# Reading a nanobody's interface with a DUF1828 protein, mutation by mutation

A glutamate sits on a strand of the target, a DUF1828 domain-containing protein, where a stretch of the starting nanobody's CDR2 loop meets it through backbone hydrogen bonds. The surrounding site is mostly strands, mixing charged, polar and hydrophobic side chains. All structures and binding outcomes here are computed, not measured.

Target sequence: MTQEELDVLKHHLSEDKTFIQDGYYRLRKLDETTYEFAFLVADACGATSVHPQITIEKQGDTWQAVKLLDFVSTPVETLVYSDDTSQTLTNRLEQLYQQCMKAINQ

Starting nanobody: QLQLVESGGGLVQAGGSMRLSCAASGTIGDKRVGWHRQAPGKQRELVAKIGLVSINYDDSVKGRFTISRDNTKNTVYLQMNSLKVEDTAVYYCAALELGPFSKDYWGQGTQVTVSS

In silico complex, binder last:
């Protein structure tokens, strides 16, 4: 993820979940080098679960996906950064970004 | 519950070196880990942190301190070189679990005293 893409997310999202068309989106800043980007779905009681949440860490001038959690998928999904998972995490982050941009533009 | 235990503190002369260890009771490799310090009468401050892909230092310790991790031992280290009297503080290890239910884990701290 580029800094420009993160800045777009920072412009539209906040640490409080925001409903946008198809569900809730959240961007939580943990510090200057770490963010959490999430899509959340509500159940009938109004509780929300991440589907997914992706943690990103700053690496030079870009942002690397380092952890994914999905509490809605069956089974529950957890991915942690390794050489073997890095491309999958990058692809999942791009997918979540595009999903969010589509929701905002609709 | 993850438990963190710091060790390696003590008394050292200025210009000396010391290595702190943070031993975790469980998996640490999926967590962001930081060393913090608190001098008497001051607020606790972040000194160094190690993430999954990145390492960051406070400007006051860059080039003197090195954070590292051994995930097979669930241990994080802080190598402190060229120590100054201003480095005198209680040093705390902290781990942040990344997730929607993020939780901080803190050690009890280890005293580092730098004498001139």
């Amino acid at each position: 993820m580029t800094q420009e893409e993160l800045d777009v997310l920072k412009h539209h999202l906040s640490e409080d979940k925001t409903f946008i068309q198809d569900g809730y989106y959240r961007l939580r800043k943990l510090d200057e080098t770490t963010y959490e980007f999430a899509f959340l779905v509500a159940d009938a009681c109004g509780a929300t679960s991440v589907h997914p949440q992706i943690t990103i860490e700053k690496q030079g001038d870009t942002w690397q996906a380092v952890k994914l959690l999905d509490f809605v998928s069956t089974p529950v999904e957890t991915l942690v950064y390794s050489d073997d998972t890095s491309q999958t995490l990058t692809n999942r982050l791009e997918q979540l970004y595009q999903q969010c941009m589509k929701a905002i533009n609709q | 519950q993850l438990q963190l235990v710091e060790s390696g503190g003590g008394l050292v002369q200025a210009g000396g070196s010391m290595r702190l260890s943070c031993a975790a009771s469980g998996t640490i490799g999926d967590k962001r880990v930081g060393w913090h310090r608190q001098a008497p009468g001051k607020q606790r401050e972040l000194v160094a942190k190690i993430g999954l892909v990145s390492i960051n230092y406070d400007d006051s310790v860059k080039g003197r301190f090195t954070i590292s991790r051994d995930n097979t031992k669930n241990t994080v280290y802080l190598q402190m070189n060229s120590l100054k009297v201003e480095d005198t503080a209680v040093y705390y290890c902290a781990a942040l679990e990344l997730g929607p239910f993020s939780k901080d884990y803190w050690g009890q701290g280890t005293q580092v005293t730098v004498s001139s």

Numbering runs sequentially along each chain and follows no antibody scheme. The glutamate is target E57, met by binder L52, V53 and S54. Binder R32 and K49 form salt bridges with target D31, and binder D30 pairs with target K67. In CDR3, binder L98 rests on target T55, while binder P100 and F101 lean against target F71.

Each step mutates the incumbent, the best nanobody so far, and is judged against it.

## Step 1: S to H at position 54, P to H at position 100

Benchmarked against the incumbent, this double histidine variant ranks far lower for predicted binding. Binder S54 hydrogen-bonds to target E57, and binder P100 nestles against target V50, Q53 and F71. The variant cannot be placed reliably. Either ring might crowd its neighbors, but the effects cannot be separated. The starting design stays.

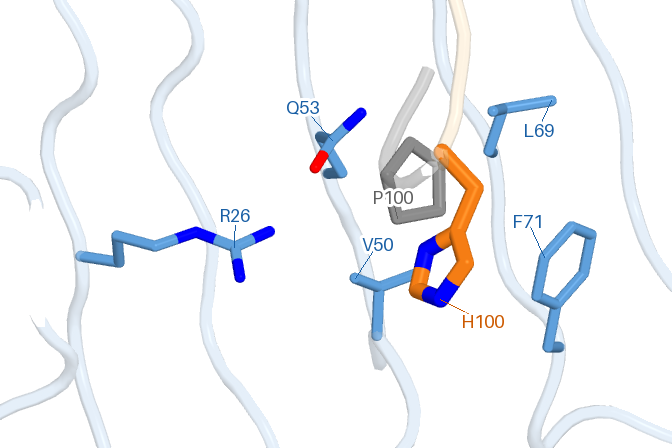
P to H at binder position 100, with the old side chain gray, the new one orange, and target residues including V50, Q53 and F71 blue. Here and below, any dashes link polar atoms that lie close in one sampled model; the text counts only contacts that most of the models share.

## Step 2: L to K at position 52

With lysine here, the complex is predicted to form far less readily. Binder L52 in CDR2 lies against target V66, and its backbone bonds to target E57. No dependable structure emerges for the variant. A charge plausibly suits the valine's greasy surface poorly, even with a glutamate nearby. Leucine stays.

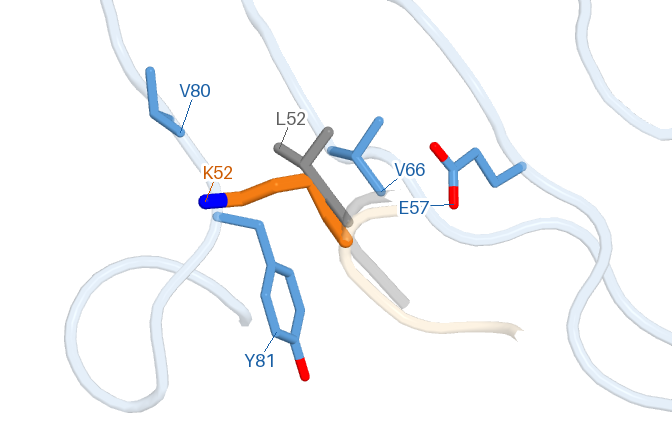
L to K at binder position 52, beside target E57, V66, V80 and Y81.

## Step 3: G to N at position 99

The asparagine variant is annotated as affinity-lowering in the prediction and is dropped. Binder G99 in CDR3 uses its backbone to hydrogen-bond with target E36, while the variant's contacts are uncertain. Glycine takes little room and permits unusual backbone angles, and this loop may need either property.

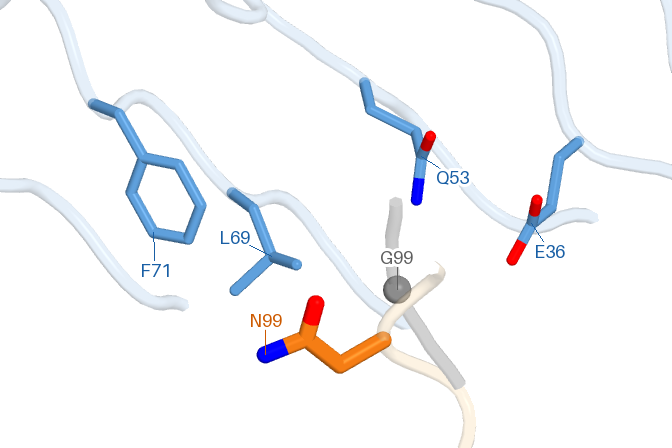
G to N at binder position 99, beside target E36, Q53, L69 and F71.

## Step 4: L to D at position 98

Aspartate here is computed to give weaker binding, so leucine stays. Binder L98 in CDR3 covers target T55 and makes a backbone hydrogen bond to target K67. The variant has no trustworthy placement, but a short, charged side chain probably replaces that nonpolar cover poorly.

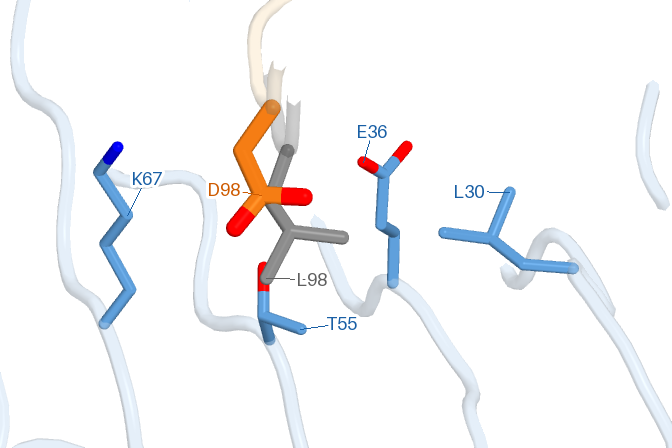
L to D at binder position 98, beside target L30, E36, T55 and K67.

## Step 5: V to L at position 53, L to T at position 98

Against the incumbent, this pair ranks far lower for predicted binding and is discarded. Binder V53 fits among target E57, Q59, Q64, V66 and Y81. Leucine may overfill that niche, while threonine may cover target T55 less well than binder L98 does. The new arrangement is unresolved, and neither mutation can be blamed alone.

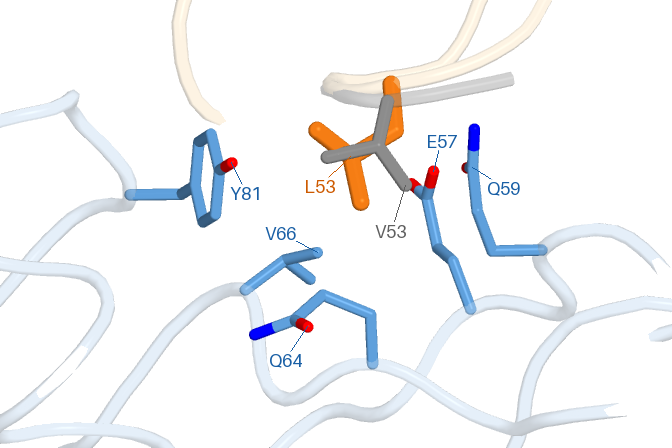
V to L at binder position 53, among target E57, Q59, Q64, V66 and Y81.

## Step 6: P to L at position 100

Upon this mutation, the complex is predicted to form more readily, and the variant becomes the incumbent. Where proline touches target V50, Q53 and F71, leucine settles against F71 alone. New hydrogen bonds join binder S54 to the backbone of target K58, and the backbone of binder G99 to target Q53. Binder D30 and F101 lose their packing against target V80 and F71, respectively.

Proline restricts the backbone, so removing it may let CDR3 seat better while leucine keeps a hydrophobic partner for the aromatic ring.

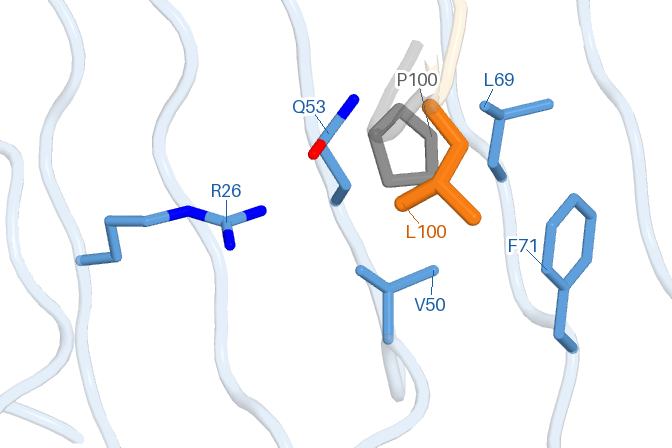
P to L at binder position 100, beside target V50, Q53 and F71.

## Step 7: G to H at position 99, S to M at position 102

The prediction marks this variant as strongly affinity-lowering, and it is set aside. In the incumbent, the backbone of binder G99 bonds to target Q53, and binder S102 only grazes target L30 and E36. Both replacements add bulk that might distort CDR3, though no reliable structure shows this and neither is tested alone.

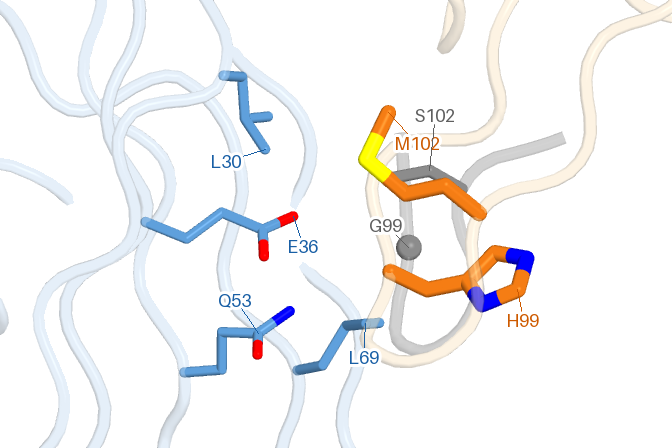
G to H at binder position 99 and S to M at 102, beside target L30, E36, Q53 and L69.

## Step 8: G to K at position 51

Computed binding is far weaker with lysine, so glycine stays. Binder G51 in CDR2 just brushes target E57. A salt bridge might seem within reach, yet the variant finds no convincing binding position. The loop may lack room for a long side chain or rely on glycine's flexibility.

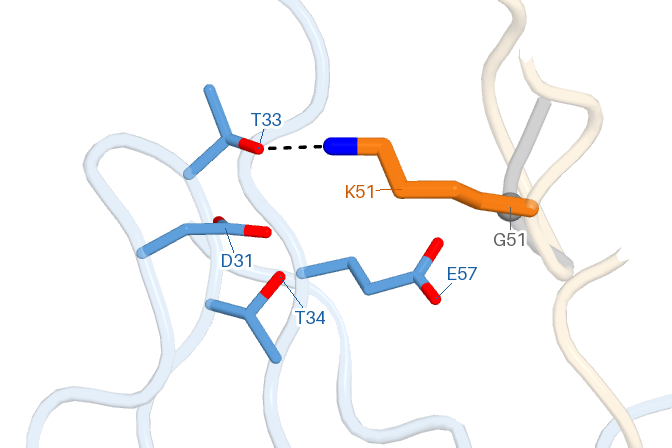
G to K at binder position 51, beside target D31, T33, T34 and E57.

## Step 9: V to I at position 53, L to N at position 100

Compared with the incumbent, this variant ranks far lower for predicted binding and is dropped. Its contacts cannot be assigned. Isoleucine enlarges binder V53 in its close quarters by target V66 and Y81, while asparagine puts a polar amide where binder L100 meets target F71. Either could be costly.

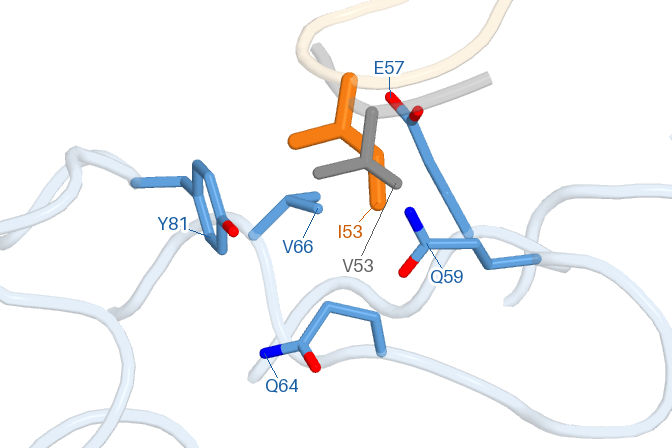
V to I at binder position 53, among target E57, Q59, Q64, V66 and Y81.

## Step 10: L to D at position 98

With aspartate introduced into the L100 incumbent, the complex is expected to form less readily. This time the contacts can be read: binder D98 makes a salt bridge with target K67, replacing leucine's backbone bond there and its packing against target T55. Binder K49, S54 and G99 also lose hydrogen bonds to target T33, K58 and Q53, respectively. The charge pair apparently cannot repay those losses, and leucine stays.

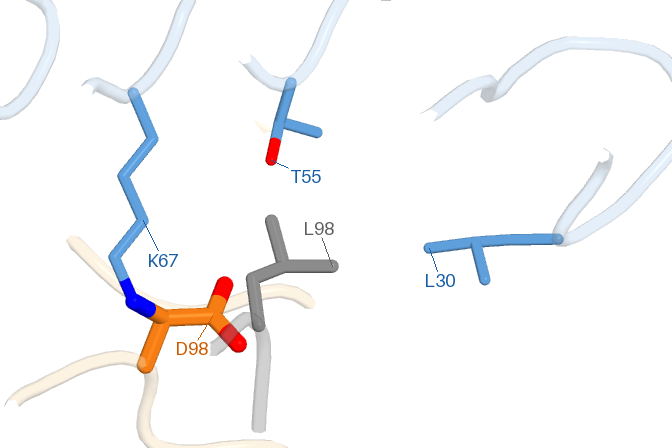
L to D at binder position 98, beside target L30, T55 and K67.

## Step 11: V to T at position 53

Threonine is predicted to be strongly affinity-lowering and is not kept. It resembles valine in shape but swaps a methyl for a hydroxyl. The variant yields no dependable complex, so one can only infer that the niche around target V66 and Y81 prefers a fully nonpolar occupant.

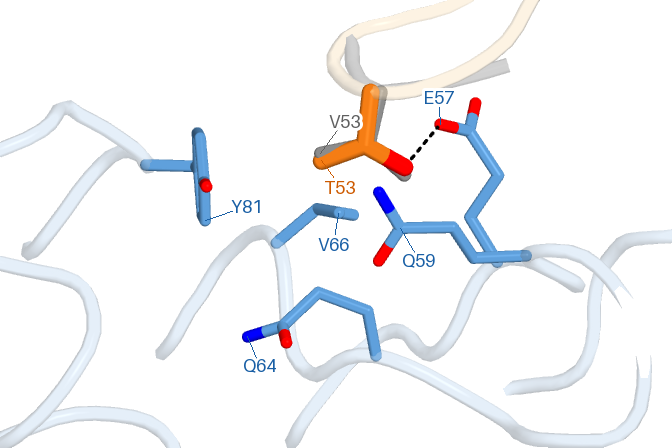
V to T at binder position 53, among target E57, Q59, Q64, V66 and Y81.

## Step 12: R to H at position 32, L to G at position 98

The computation gives far weaker binding for this pair, leaving the incumbent in place. Binder R32 in CDR1 pairs with target D31 and hydrogen-bonds to target T34. Histidine is shorter and mostly neutral, while glycine removes the side chain covering target T55. The variant's placement is uncertain, and this step cannot apportion the loss.

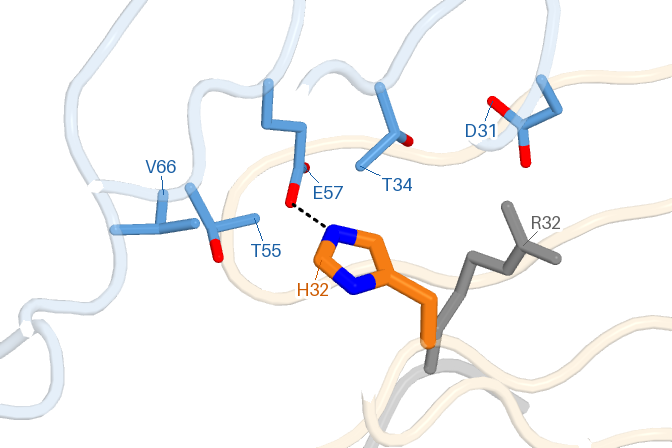
R to H at binder position 32, beside target D31, T34 and E57.

## Step 13: F to Y at position 101, D to R at position 104

Benchmarked against the incumbent, this variant ranks higher for predicted binding, and both CDR3 mutations carry forward. Neither old residue holds a steady target contact. Now binder Y101 grazes target R28, binder R104 skims target L30 and D31, and binder S102 settles onto target L30.

Exchanging a negative charge for a positive one near target D31 is a plausible benefit, but the contacts are light and neither mutation can take the credit alone.

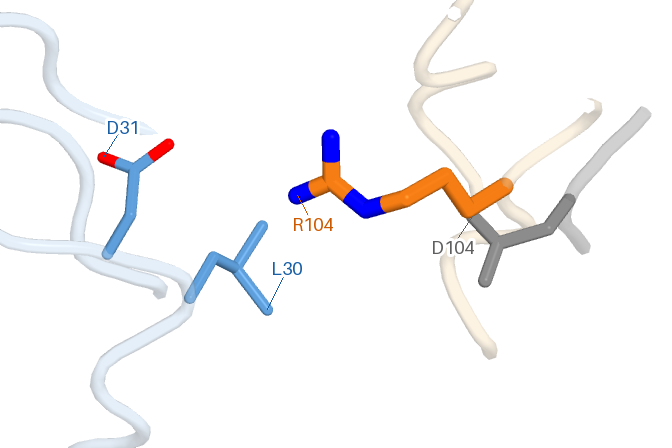
D to R at binder position 104, beside target L30 and D31.

## Step 14: R to H at position 32

Upon this single mutation, the complex is predicted to form more readily, giving a new incumbent. Binder H32 gives up arginine's salt bridge with target D31, but it both hydrogen-bonds to and lies against target T34 and E57. Binder K49 gains a hydrogen bond to target T34, binder L96 meets target L30, and the backbone of binder L100 bonds to target Q53.

A compact residue seems to fit better than the long arginine. The loss in step 12 therefore probably involves glycine at position 98, although the background differs.

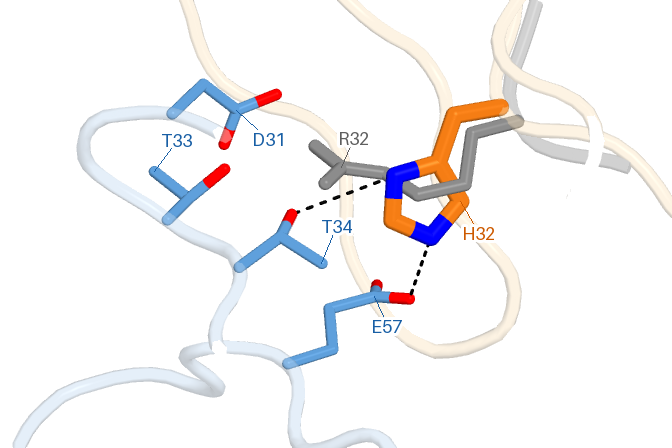
R to H at binder position 32, beside target D31, T33, T34 and E57.

## Step 15: G to Y at position 51

The tyrosine variant is annotated as strongly affinity-lowering in the prediction and is discarded. Whereas glycine scarcely meets target E57, binder Y51 reaches target V66, and the nanobody shifts. Binder K49 gains a salt bridge with target E57, but binder H32 loses its hold on that glutamate and its packing against target T34. Together with step 8, this suggests that bulk here disturbs the surrounding fit.

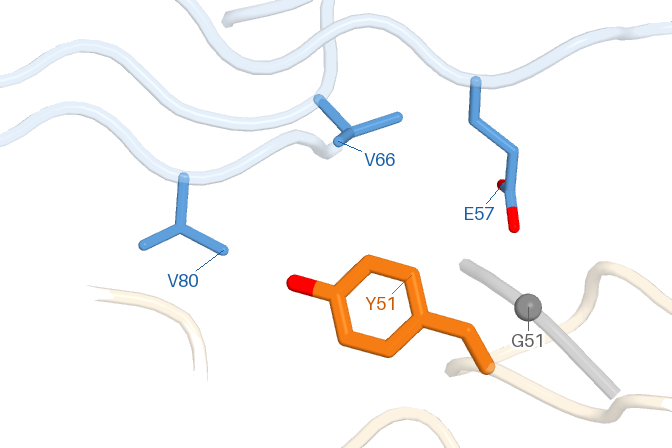
G to Y at binder position 51, beside target E57, V66 and V80.

## Step 16: H to I at position 32, L to V at position 100

Computed binding is about unaltered, so the incumbent stays. Binder I32 lacks histidine's hydrogen bonds and only brushes target T34 and E57. Binder V100 lies against target V50 and F71, as leucine now does, but its backbone bonds to target R28 instead of Q53. Binder L98 adds packing against target K67. The mutations may each be tolerated, or their effects may cancel.

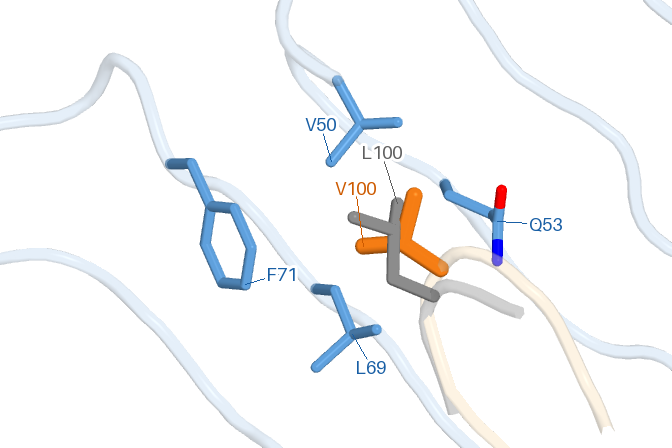
L to V at binder position 100, beside target V50, Q53, L69 and F71.

## Step 17: L to R at position 100, R to N at position 104

Set against the incumbent, this pair ranks lower for predicted binding and is dropped. Binder R100 still touches target F71 but loses target V50 and the backbone bond to target Q53. Binder R104 forms a salt bridge with target D31 in the incumbent, whereas asparagine merely grazes target L30. Either loss could matter, and new packing between binder K49 and target D31 apparently does not compensate.

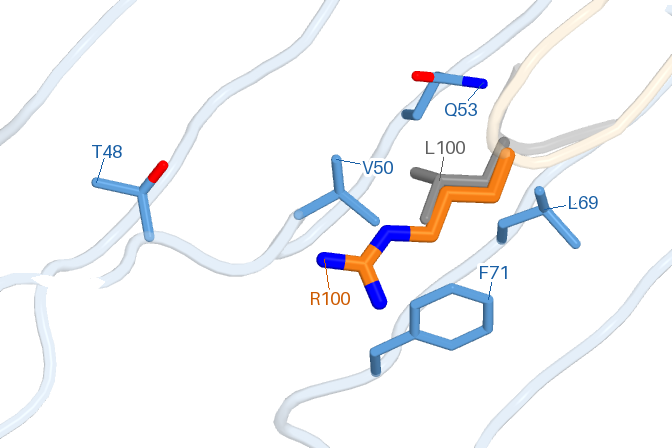
L to R at binder position 100, beside target V50, Q53 and F71.

## Step 18: K to H at position 49

With histidine here, the complex is predicted to form far less readily, so lysine stays. Binder K49 in CDR2 pairs with target D31 and hydrogen-bonds to target T33 and T34. Histidine keeps only the bond to T33, and binder L100 loses its backbone bond to target Q53. This acidic, polar patch seems to need lysine's reach and charge.

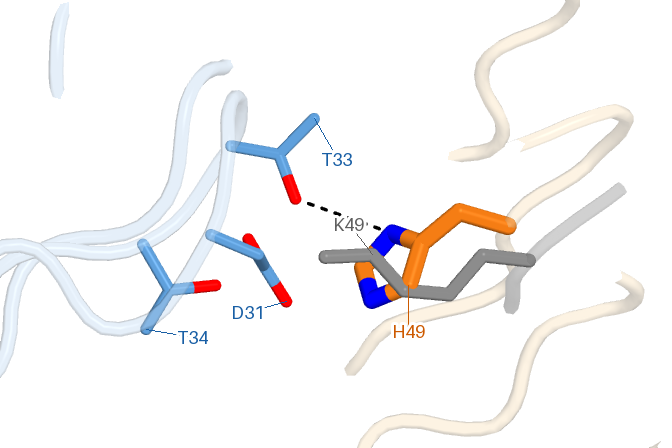
K to H at binder position 49, beside target D31, T33 and T34.

## Step 19: L to N at position 98

Asparagine is predicted to be strongly affinity-lowering and is not kept. Binder N98 retains leucine's contact with target T55 and backbone bond to target K67. Elsewhere, binder K49 gains packing against target D31, binder H32 loses packing against target T34, and binder L100 loses its bond to target Q53. These modest changes do not fully explain so large a drop, which may also reflect the cost of burying a polar amide.

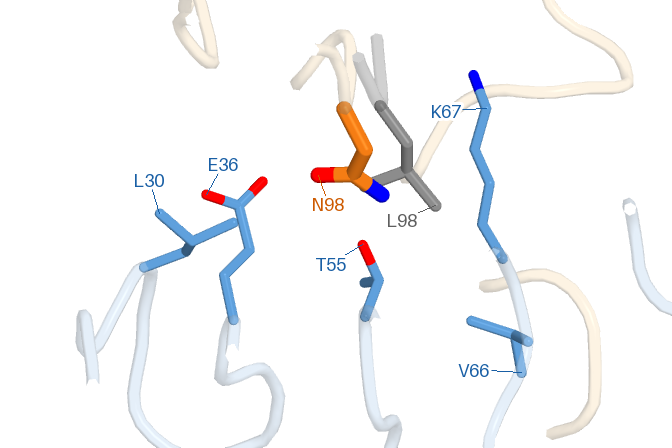
L to N at binder position 98, beside target L30, T55 and K67.

## The resulting design

The best design is the incumbent from step 14, which ranks far above the start for predicted binding and has a confidently modelled interface. It carries R to H at position 32, P to L at position 100, F to Y at position 101 and D to R at position 104.

Final nanobody: QLQLVESGGGLVQAGGSMRLSCAASGTIGDKHVGWHRQAPGKQRELVAKIGLVSINYDDSVKGRFTISRDNTKNTVYLQMNSLKVEDTAVYYCAALELGLYSKRYWGQGTQVTVSS

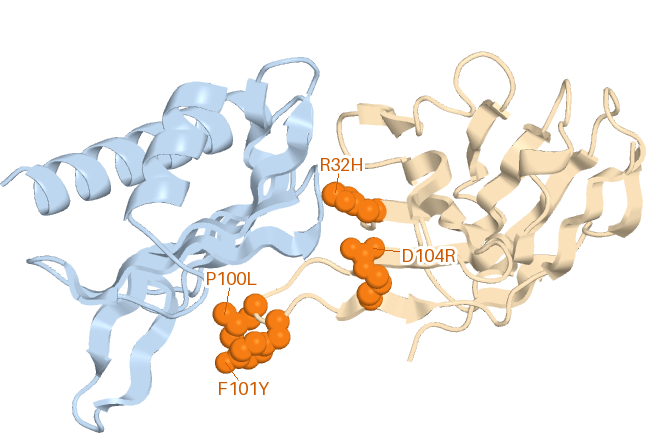
The whole final complex, with the target pale blue, the binder pale orange and side chains that differ from the start as orange spheres.

## What this target wants from a binder

The predictions favor a CDR2 whose backbone bonds to target E57 through binder positions 52 to 54. Leucine at 52 covers target V66, serine at 54 adds hydrogen bonds, and valine at 53 fills a niche where even threonine fares badly.

Around target D31 they favor positive charge, from binder K49 and possibly R104, which is never tested alone. Between target T34 and E57, a compact histidine at binder position 32 is preferred to arginine.

In CDR3 they favor leucine at 98 over target T55, and a nonpolar side chain at 100, leucine or perhaps valine, against target V50 and F71. Binder L96 and S102 add contact with target L30.

They disfavor replacing the binder's glycines at 51 and 99 with larger residues, placing polar or charged groups at 52, 53 or 98, and giving up the lysine at 49. Even a new salt bridge can accompany weaker predicted binding when neighboring contacts are lost.